# Designing a minibinder against Sle1_107

Sle1_107 is a protein from Streptomyces, and the sequence used here may represent one domain of it. Its binding site includes a strand running through E, L, S and I residues, with neighbouring strands, loops and short helices around it.

Target sequence: MARFQIVTTDDQAHTEGEPSFAFQSLGHDSVRLTTYDHDGDYVVLRYEHGLELSIPEHRIKHIATTPAA

Starting binder, 76 residues: HNFKTIIMNVKVIKDGVVTEQPIPISENKYEIMKGEGGKVYLILFIDDNGKQTVIELPSEADYKDFMKRVADEFKQ

Predicted structure:
Amino acid sequence: MARFQIVTTDDQAHTEGEPSFAFQSLGHDSVRLTTYDHDGDYVVLRYEHGLELSIPEHRIKHIATTPAA
Amino acid sequence: HNFKTIIMNVKVIKDGVVTEQPIPISENKYEIMKGEGGKVYLILFIDDNGKQTVIELPSEADYKDFMKRVADEFKQ
């Protein structure tokens, strides 16, 4: 069960544990989203291998979380 | 008319050479990425056809400066 999902204003979803192909230009065919942090004006998505994608806060539509229960 | 494009002068590195280049940045057509090990700082520009152009920034300081400038430009 995913613990969080980040949805951008263009309705793209970034779900914990799902593969991303955004880093193919960096030599990674697919990497999984592991966590996120708020960092100033950005939400920072952290992937496997220390890869990061930073999304401006104004592009964030919502962040859904699943309680531990 | 909500897809604003700006031109930012950005220090980029290629083959160990740092140059300052005017980069067109569209409000919805860029991704800010950090590479493996946290030592590669990239901007992915995606045009209307889905073509990707990757530029590499020469330092963490230039990366943070870009992030701040872009966020300020596209705030309402």

Binder strand 3 pairs with the target strand at E52 and S54, while the binder's helix lies against target D41 and Y42. All structures and outcomes described here come from computation and have not been checked by experiment. Mutations are always in the binder, and each variant is compared with the current lead, initially the starting design.

## The paired strand and the helix

The first variant is Y30R + I32P + K68Y. Binder Y30 rests against target R59 and makes a backbone hydrogen bond to it, I32 touches target Y42 and pairs with S54, and K68 has no stable contact. Predicted binding is weaker. P32 keeps both partners, but R30 loses R59 and Y68 finds no partner. Losing the tyrosine's contacts may contribute, as may placing proline in a strand.

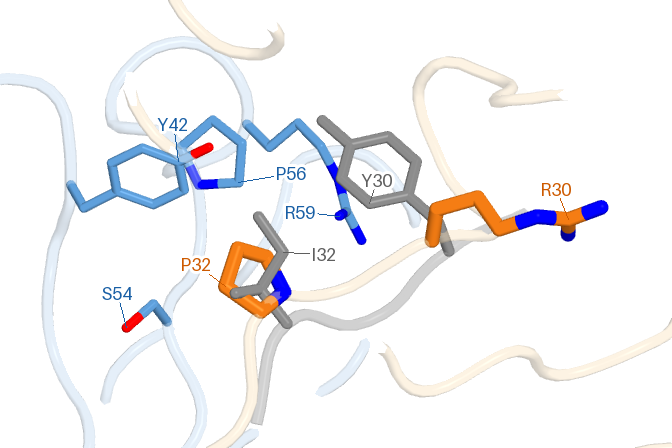
I32P and Y30R near target Y42, S54, P56 and R59, with old side chains in gray, new ones in orange and target residues in blue. Dashes in these pictures mark polar contacts in a single prediction; the text counts only contacts that most of the models share.

I32Y + M67W + F74Y replaces both I32 and M67, which lie against target Y42, along with F74, which grazes target H58. The combination is predicted to impair binding. Y32 leaves Y42, and Y74 has no lasting contact. W67 touches target Y42, S54 and P56 but loses the backbone hydrogen bond to Y42. The larger rings may crowd this patch.

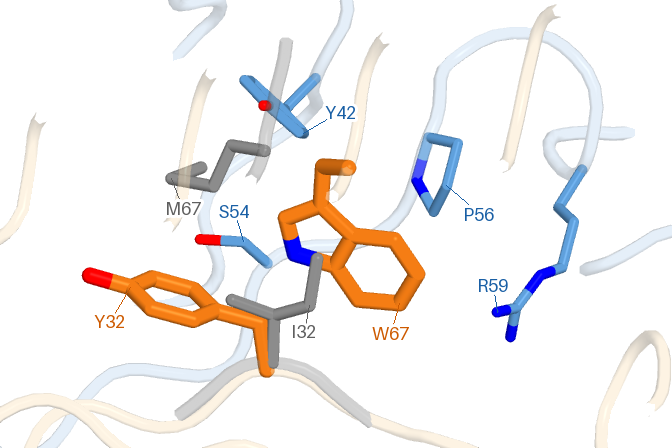
I32Y and M67W near target Y42, S54, P56 and R59.

K34M changes a lysine that meets target E52 through backbone pairing, packing and a salt bridge. It is predicted to weaken binding. Methionine preserves the pairing and packing but cannot form the salt bridge, suggesting that positive charge is useful here.

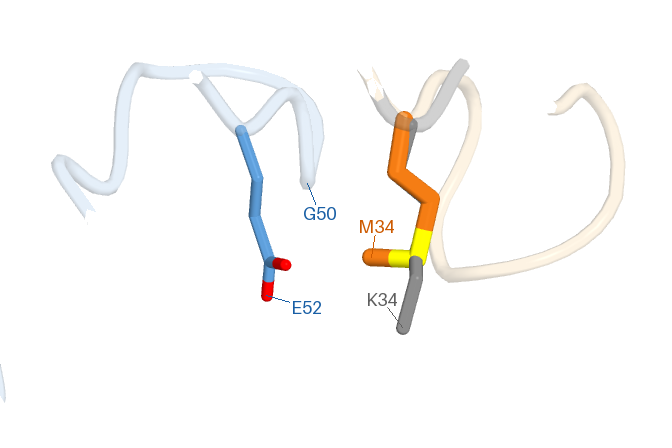
K34M beside target G50 and E52.

## The rim of the site

Q52E alters a binder glutamine that only brushes target S25. Predicted binding is essentially unchanged, and the mutation is not kept. The glutamate forms a hydrogen bond to S25, which may offer little over bonding to water.

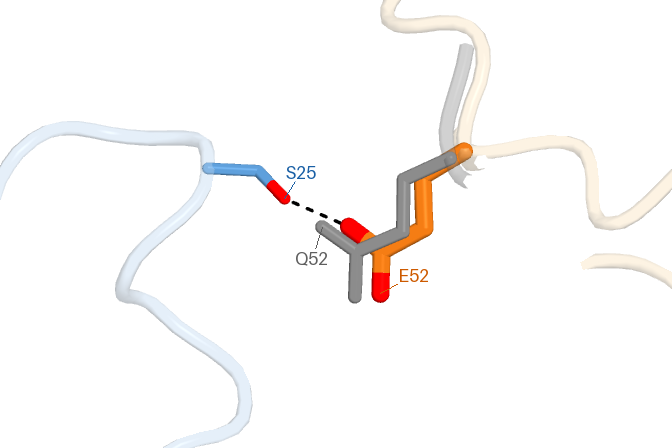
Q52E beside target S25.

E36D shortens a side chain that leans on target H28. This is predicted to be harmless, with no gain, so the lead stays. D36 merely skims target L51, while binder G37 gains a backbone hydrogen bond to target H49. The new bond may offset the lost packing.

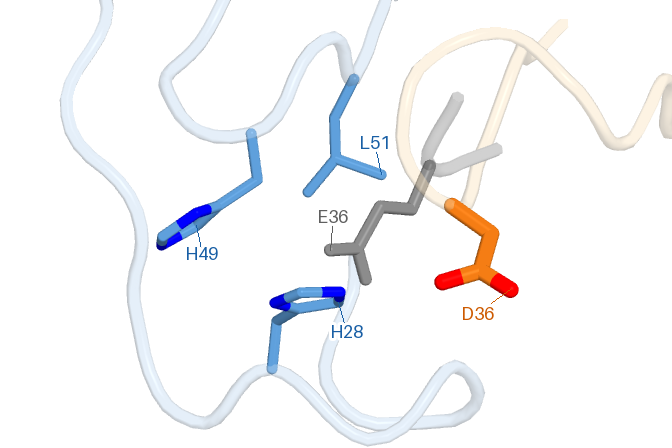
E36D near target H28, H49 and L51.

## The hydrophobic face and its neighbours

In E31F + Q52I + V54I, the original E31 lies against target L53, while binder Q52 and V54 lightly touch target S25. Together the mutations are predicted to be harmful. F31 still meets L53, I54 still grazes S25, and I52 loses contact. The added hydrophobic surface apparently finds no new partner, though no single mutation can be blamed.

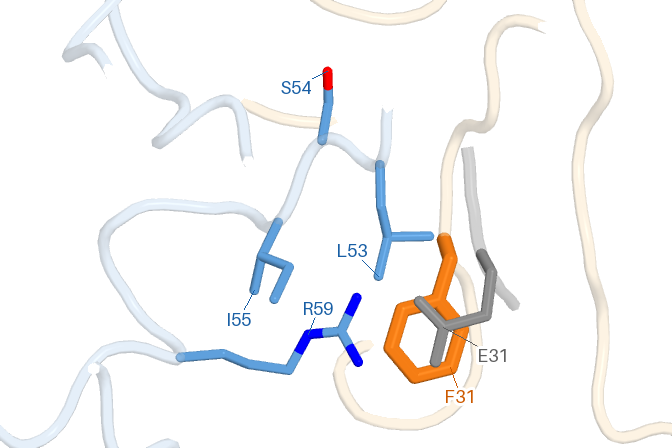
E31F near target L53, S54, I55 and R59.

K34S + M67Y + A71M changes the lysine at target E52, the methionine at target Y42, and an alanine touching target D41 and Y42. Predicted binding is much weaker. The complex cannot be modelled reliably, so the new contacts are unknown. Disturbing the strand and helix contacts together is a plausible cause.

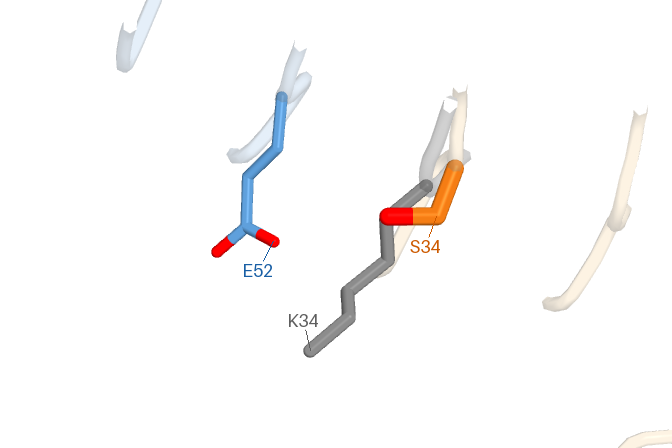
K34S with target E52.

Next comes E27D + M33F + Y63A. Binder M33 sits against target F23 and L53, while E27 and Y63 make glancing contact with target R59 and S54, respectively. The variant is predicted to impair binding. F33 additionally reaches target A22 and L26, D27 hydrogen-bonds to target H58, and A63 loses contact. The added contacts do not explain the decline, although removing the tyrosine ring might.

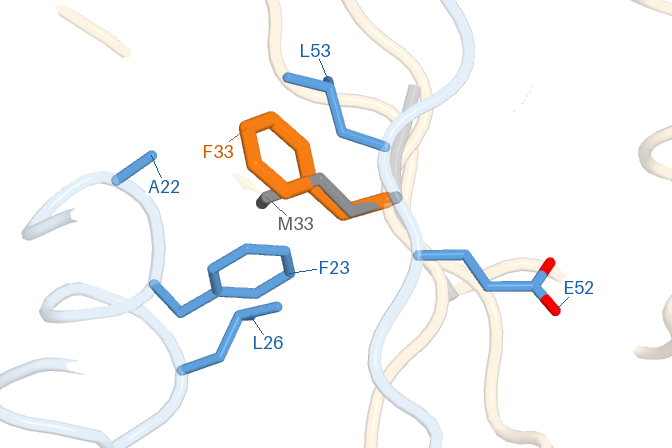
M33F among target A22, F23, L26, E52 and L53.

## The surface around target H58 and R59

S26K + D47E + A71E changes two positions with no stable target contact, plus the alanine against target D41 and Y42. It is predicted to improve binding and becomes the current lead, carrying all three mutations forward. K26 and E47 remain out of contact, whereas E71 keeps the alanine's packing and hydrogen-bonds to target H58. Binder E31 also gains packing against target I55 and R59 and a salt bridge to R59. That bridge appears in several weaker variants too, so E71's longer reach is a likelier explanation, though its effect is not isolated.

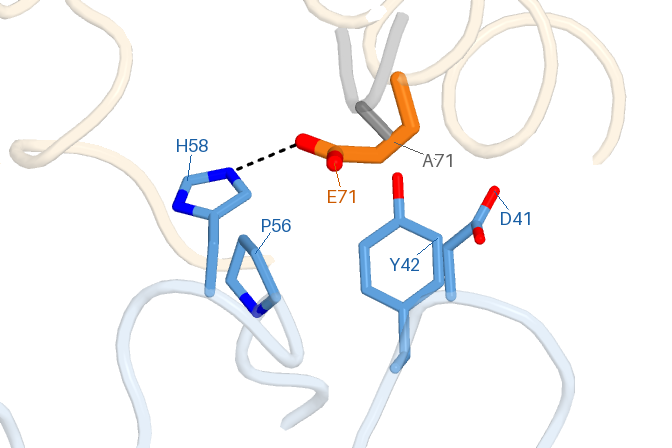
A71E near target D41, Y42, P56 and H58.

Y30F + E31K + I32V alters consecutive strand residues. In the lead, Y30 contacts target P56 and R59, E31 contacts target L53, I55 and R59, and I32 contacts target Y42 and S54. The change is predicted to weaken binding greatly. F30 only grazes R59, K31 retains just L53, and V32 keeps the backbone pairing but leaves Y42. Lost packing and a positive charge near R59 probably both contribute.

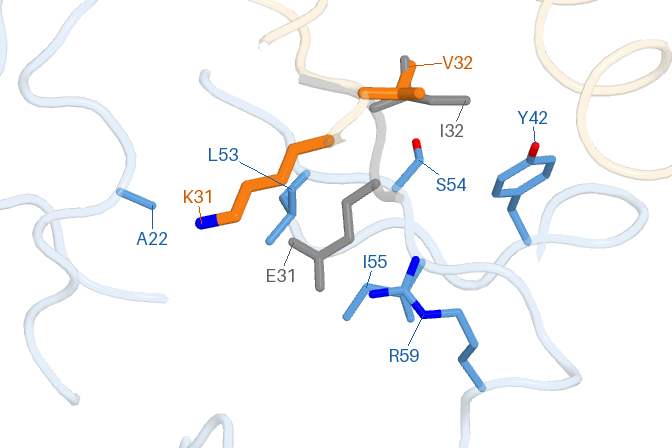
E31K and I32V near target Y42, L53, S54, I55 and R59.

S59V changes a binder loop residue that has no persistent target contact. Predicted binding is stronger, and the mutation joins the current lead. Valine makes no contact either, but binder F3 and N28 now touch target H58, and Y30 meets target Y42 while losing its backbone bond to R59. The effect appears indirect, perhaps through the loop's shape.

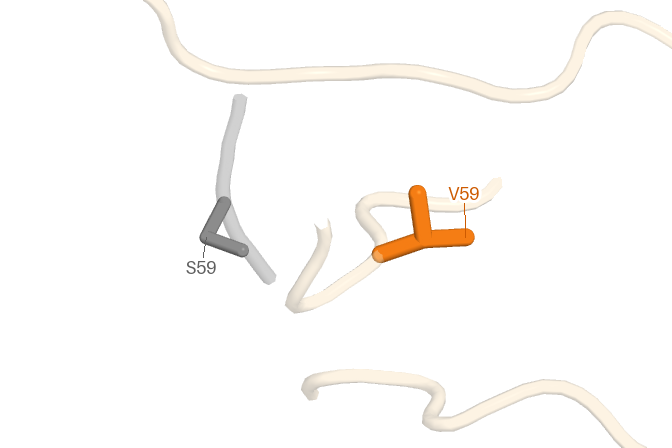
S59V, with the old binder laid onto the new pose and no target residue close enough to draw.

E31Y replaces the glutamate that lies across target L53, I55 and R59 and forms a salt bridge with R59. It is predicted to be harmful. Tyrosine touches the same residues without the bridge, and binder E71 loses its packing on target Y42. Either the lost charge or an awkward fit of the ring could be responsible.

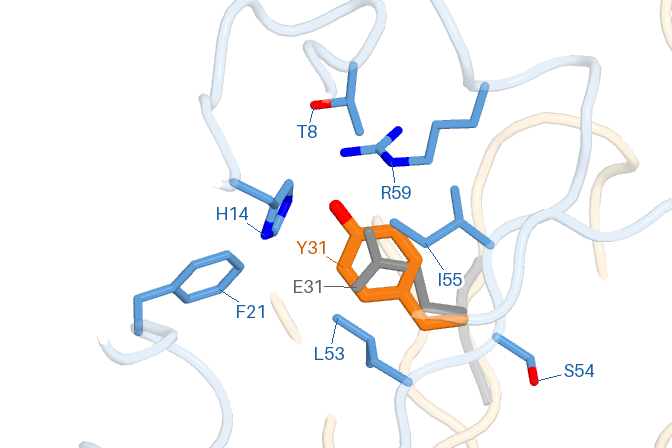
E31Y near target F21, L53, I55 and R59.

## The patch around target Y42

I32L swaps the isoleucine touching target Y42 and pairing with S54 for its isomer. Predicted binding stays about the same, and the lead keeps isoleucine. Leucine preserves both interactions, so either aliphatic shape seems to fit.

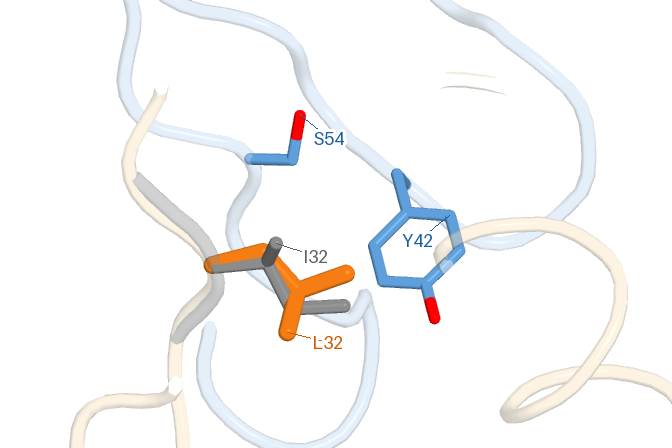
I32L beside target Y42 and S54.

M67K replaces a methionine that rests on target Y42 and S54, with a backbone hydrogen bond to Y42. The mutation is predicted to be neutral and is not adopted. Lysine retains these contacts, hydrogen-bonds to S54 and forms a salt bridge with target D39. Binder K64 loses its own bridge to D39, however, so one lysine may simply substitute for the other.

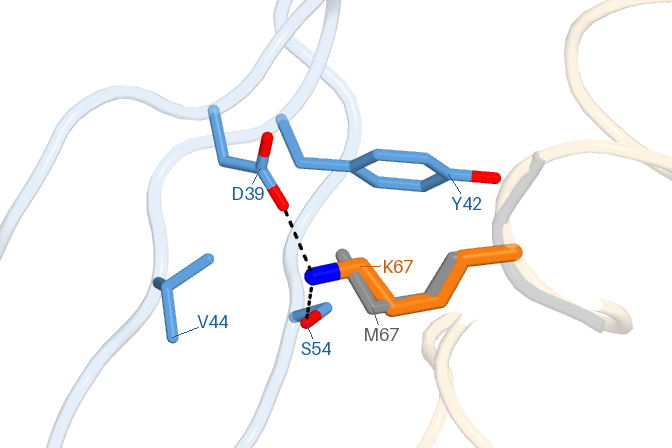
M67K near target D39, Y42, V44 and S54.

## Along binder strand 3

G35H adds a side chain where glycine scarcely reaches target L26 and L51. Predicted binding hardly changes, so glycine stays. Histidine settles against target F23 and L26, but hydrogen bonds from binder Q52 to target D10 and from binder E56 to target S25 disappear. These changes may cancel.

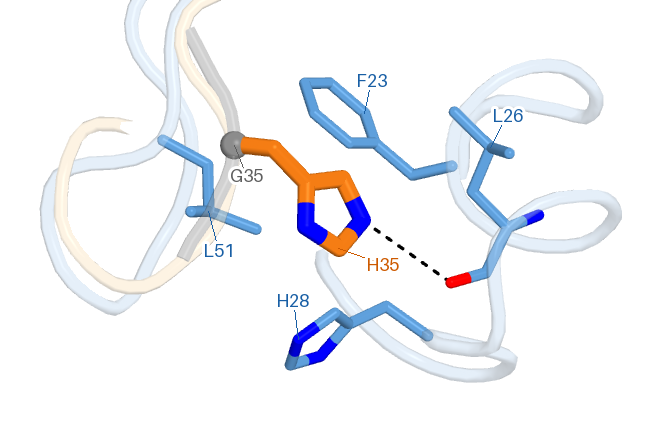
G35H near target F23, L26, H28 and L51.

E31M again replaces the glutamate contacting target L53, I55 and R59. It is predicted to be harmless but no better, and the lead is unchanged. Methionine keeps L53 and I55 while giving up R59. The salt bridge therefore seems dispensable, which points to the ring's shape as the likelier problem in E31Y.

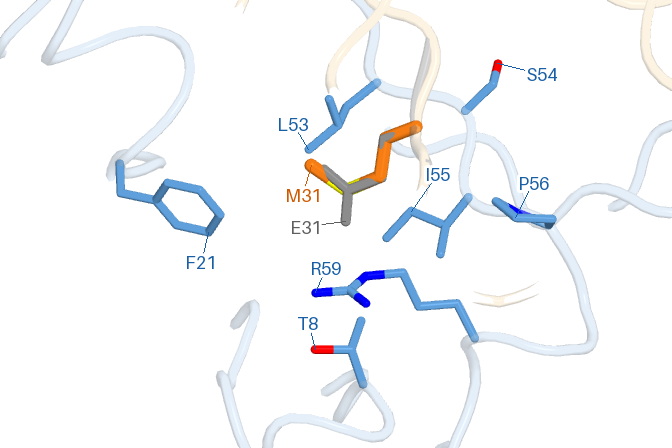
E31M near target F21, L53, I55 and R59.

## What the target asks of a binder

The best design carries S26K + D47E + S59V + A71E, and its predicted binding is much stronger than that of the starting design, with a confidently modelled interface.

Final binder: HNFKTIIMNVKVIKDGVVTEQPIPIKENKYEIMKGEGGKVYLILFIEDNGKQTVIELPVEADYKDFMKRVEDEFKQ

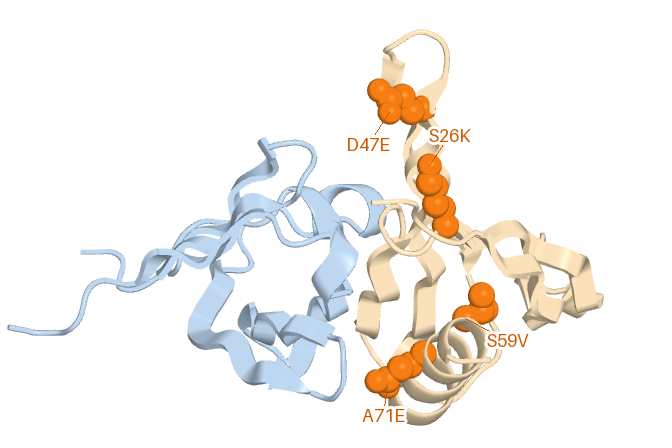
The final complex, with the target in pale blue, the binder in pale orange and side chains that differ from the start as orange spheres.

The predictions favor a binder strand whose positions 32 and 34 pair with target S54 and E52. Position 32 suits isoleucine or leucine against target Y42. Lysine is preferred to methionine at 34, although its salt bridge is absent from the final model. Position 31 suits a flexible side chain, glutamate or methionine, across target L53 and I55. Binder Y30 covers target Y42 and P56, and M33 covers target F23, L26 and L53; both were replaced only in combinations predicted to bind more weakly.

On the helix, the models accept methionine or lysine at 67 beside target Y42 and keep binder K75 paired with target D41. They favor glutamate at 71 together with its companion mutations, despite the like charge of D41 nearby. Away from the interface, they prefer valine to serine at binder position 59.

The predictions argue against aromatic rings at binder position 31. Rings at 32 and 67, proline at 32 and lysine at 31 also warrant caution, though these were tried only in combinations. Extra contacts at the rim bring no predicted gain in the variants tried, so preserving the strand pairing and the fit around target Y42 and L53 comes first.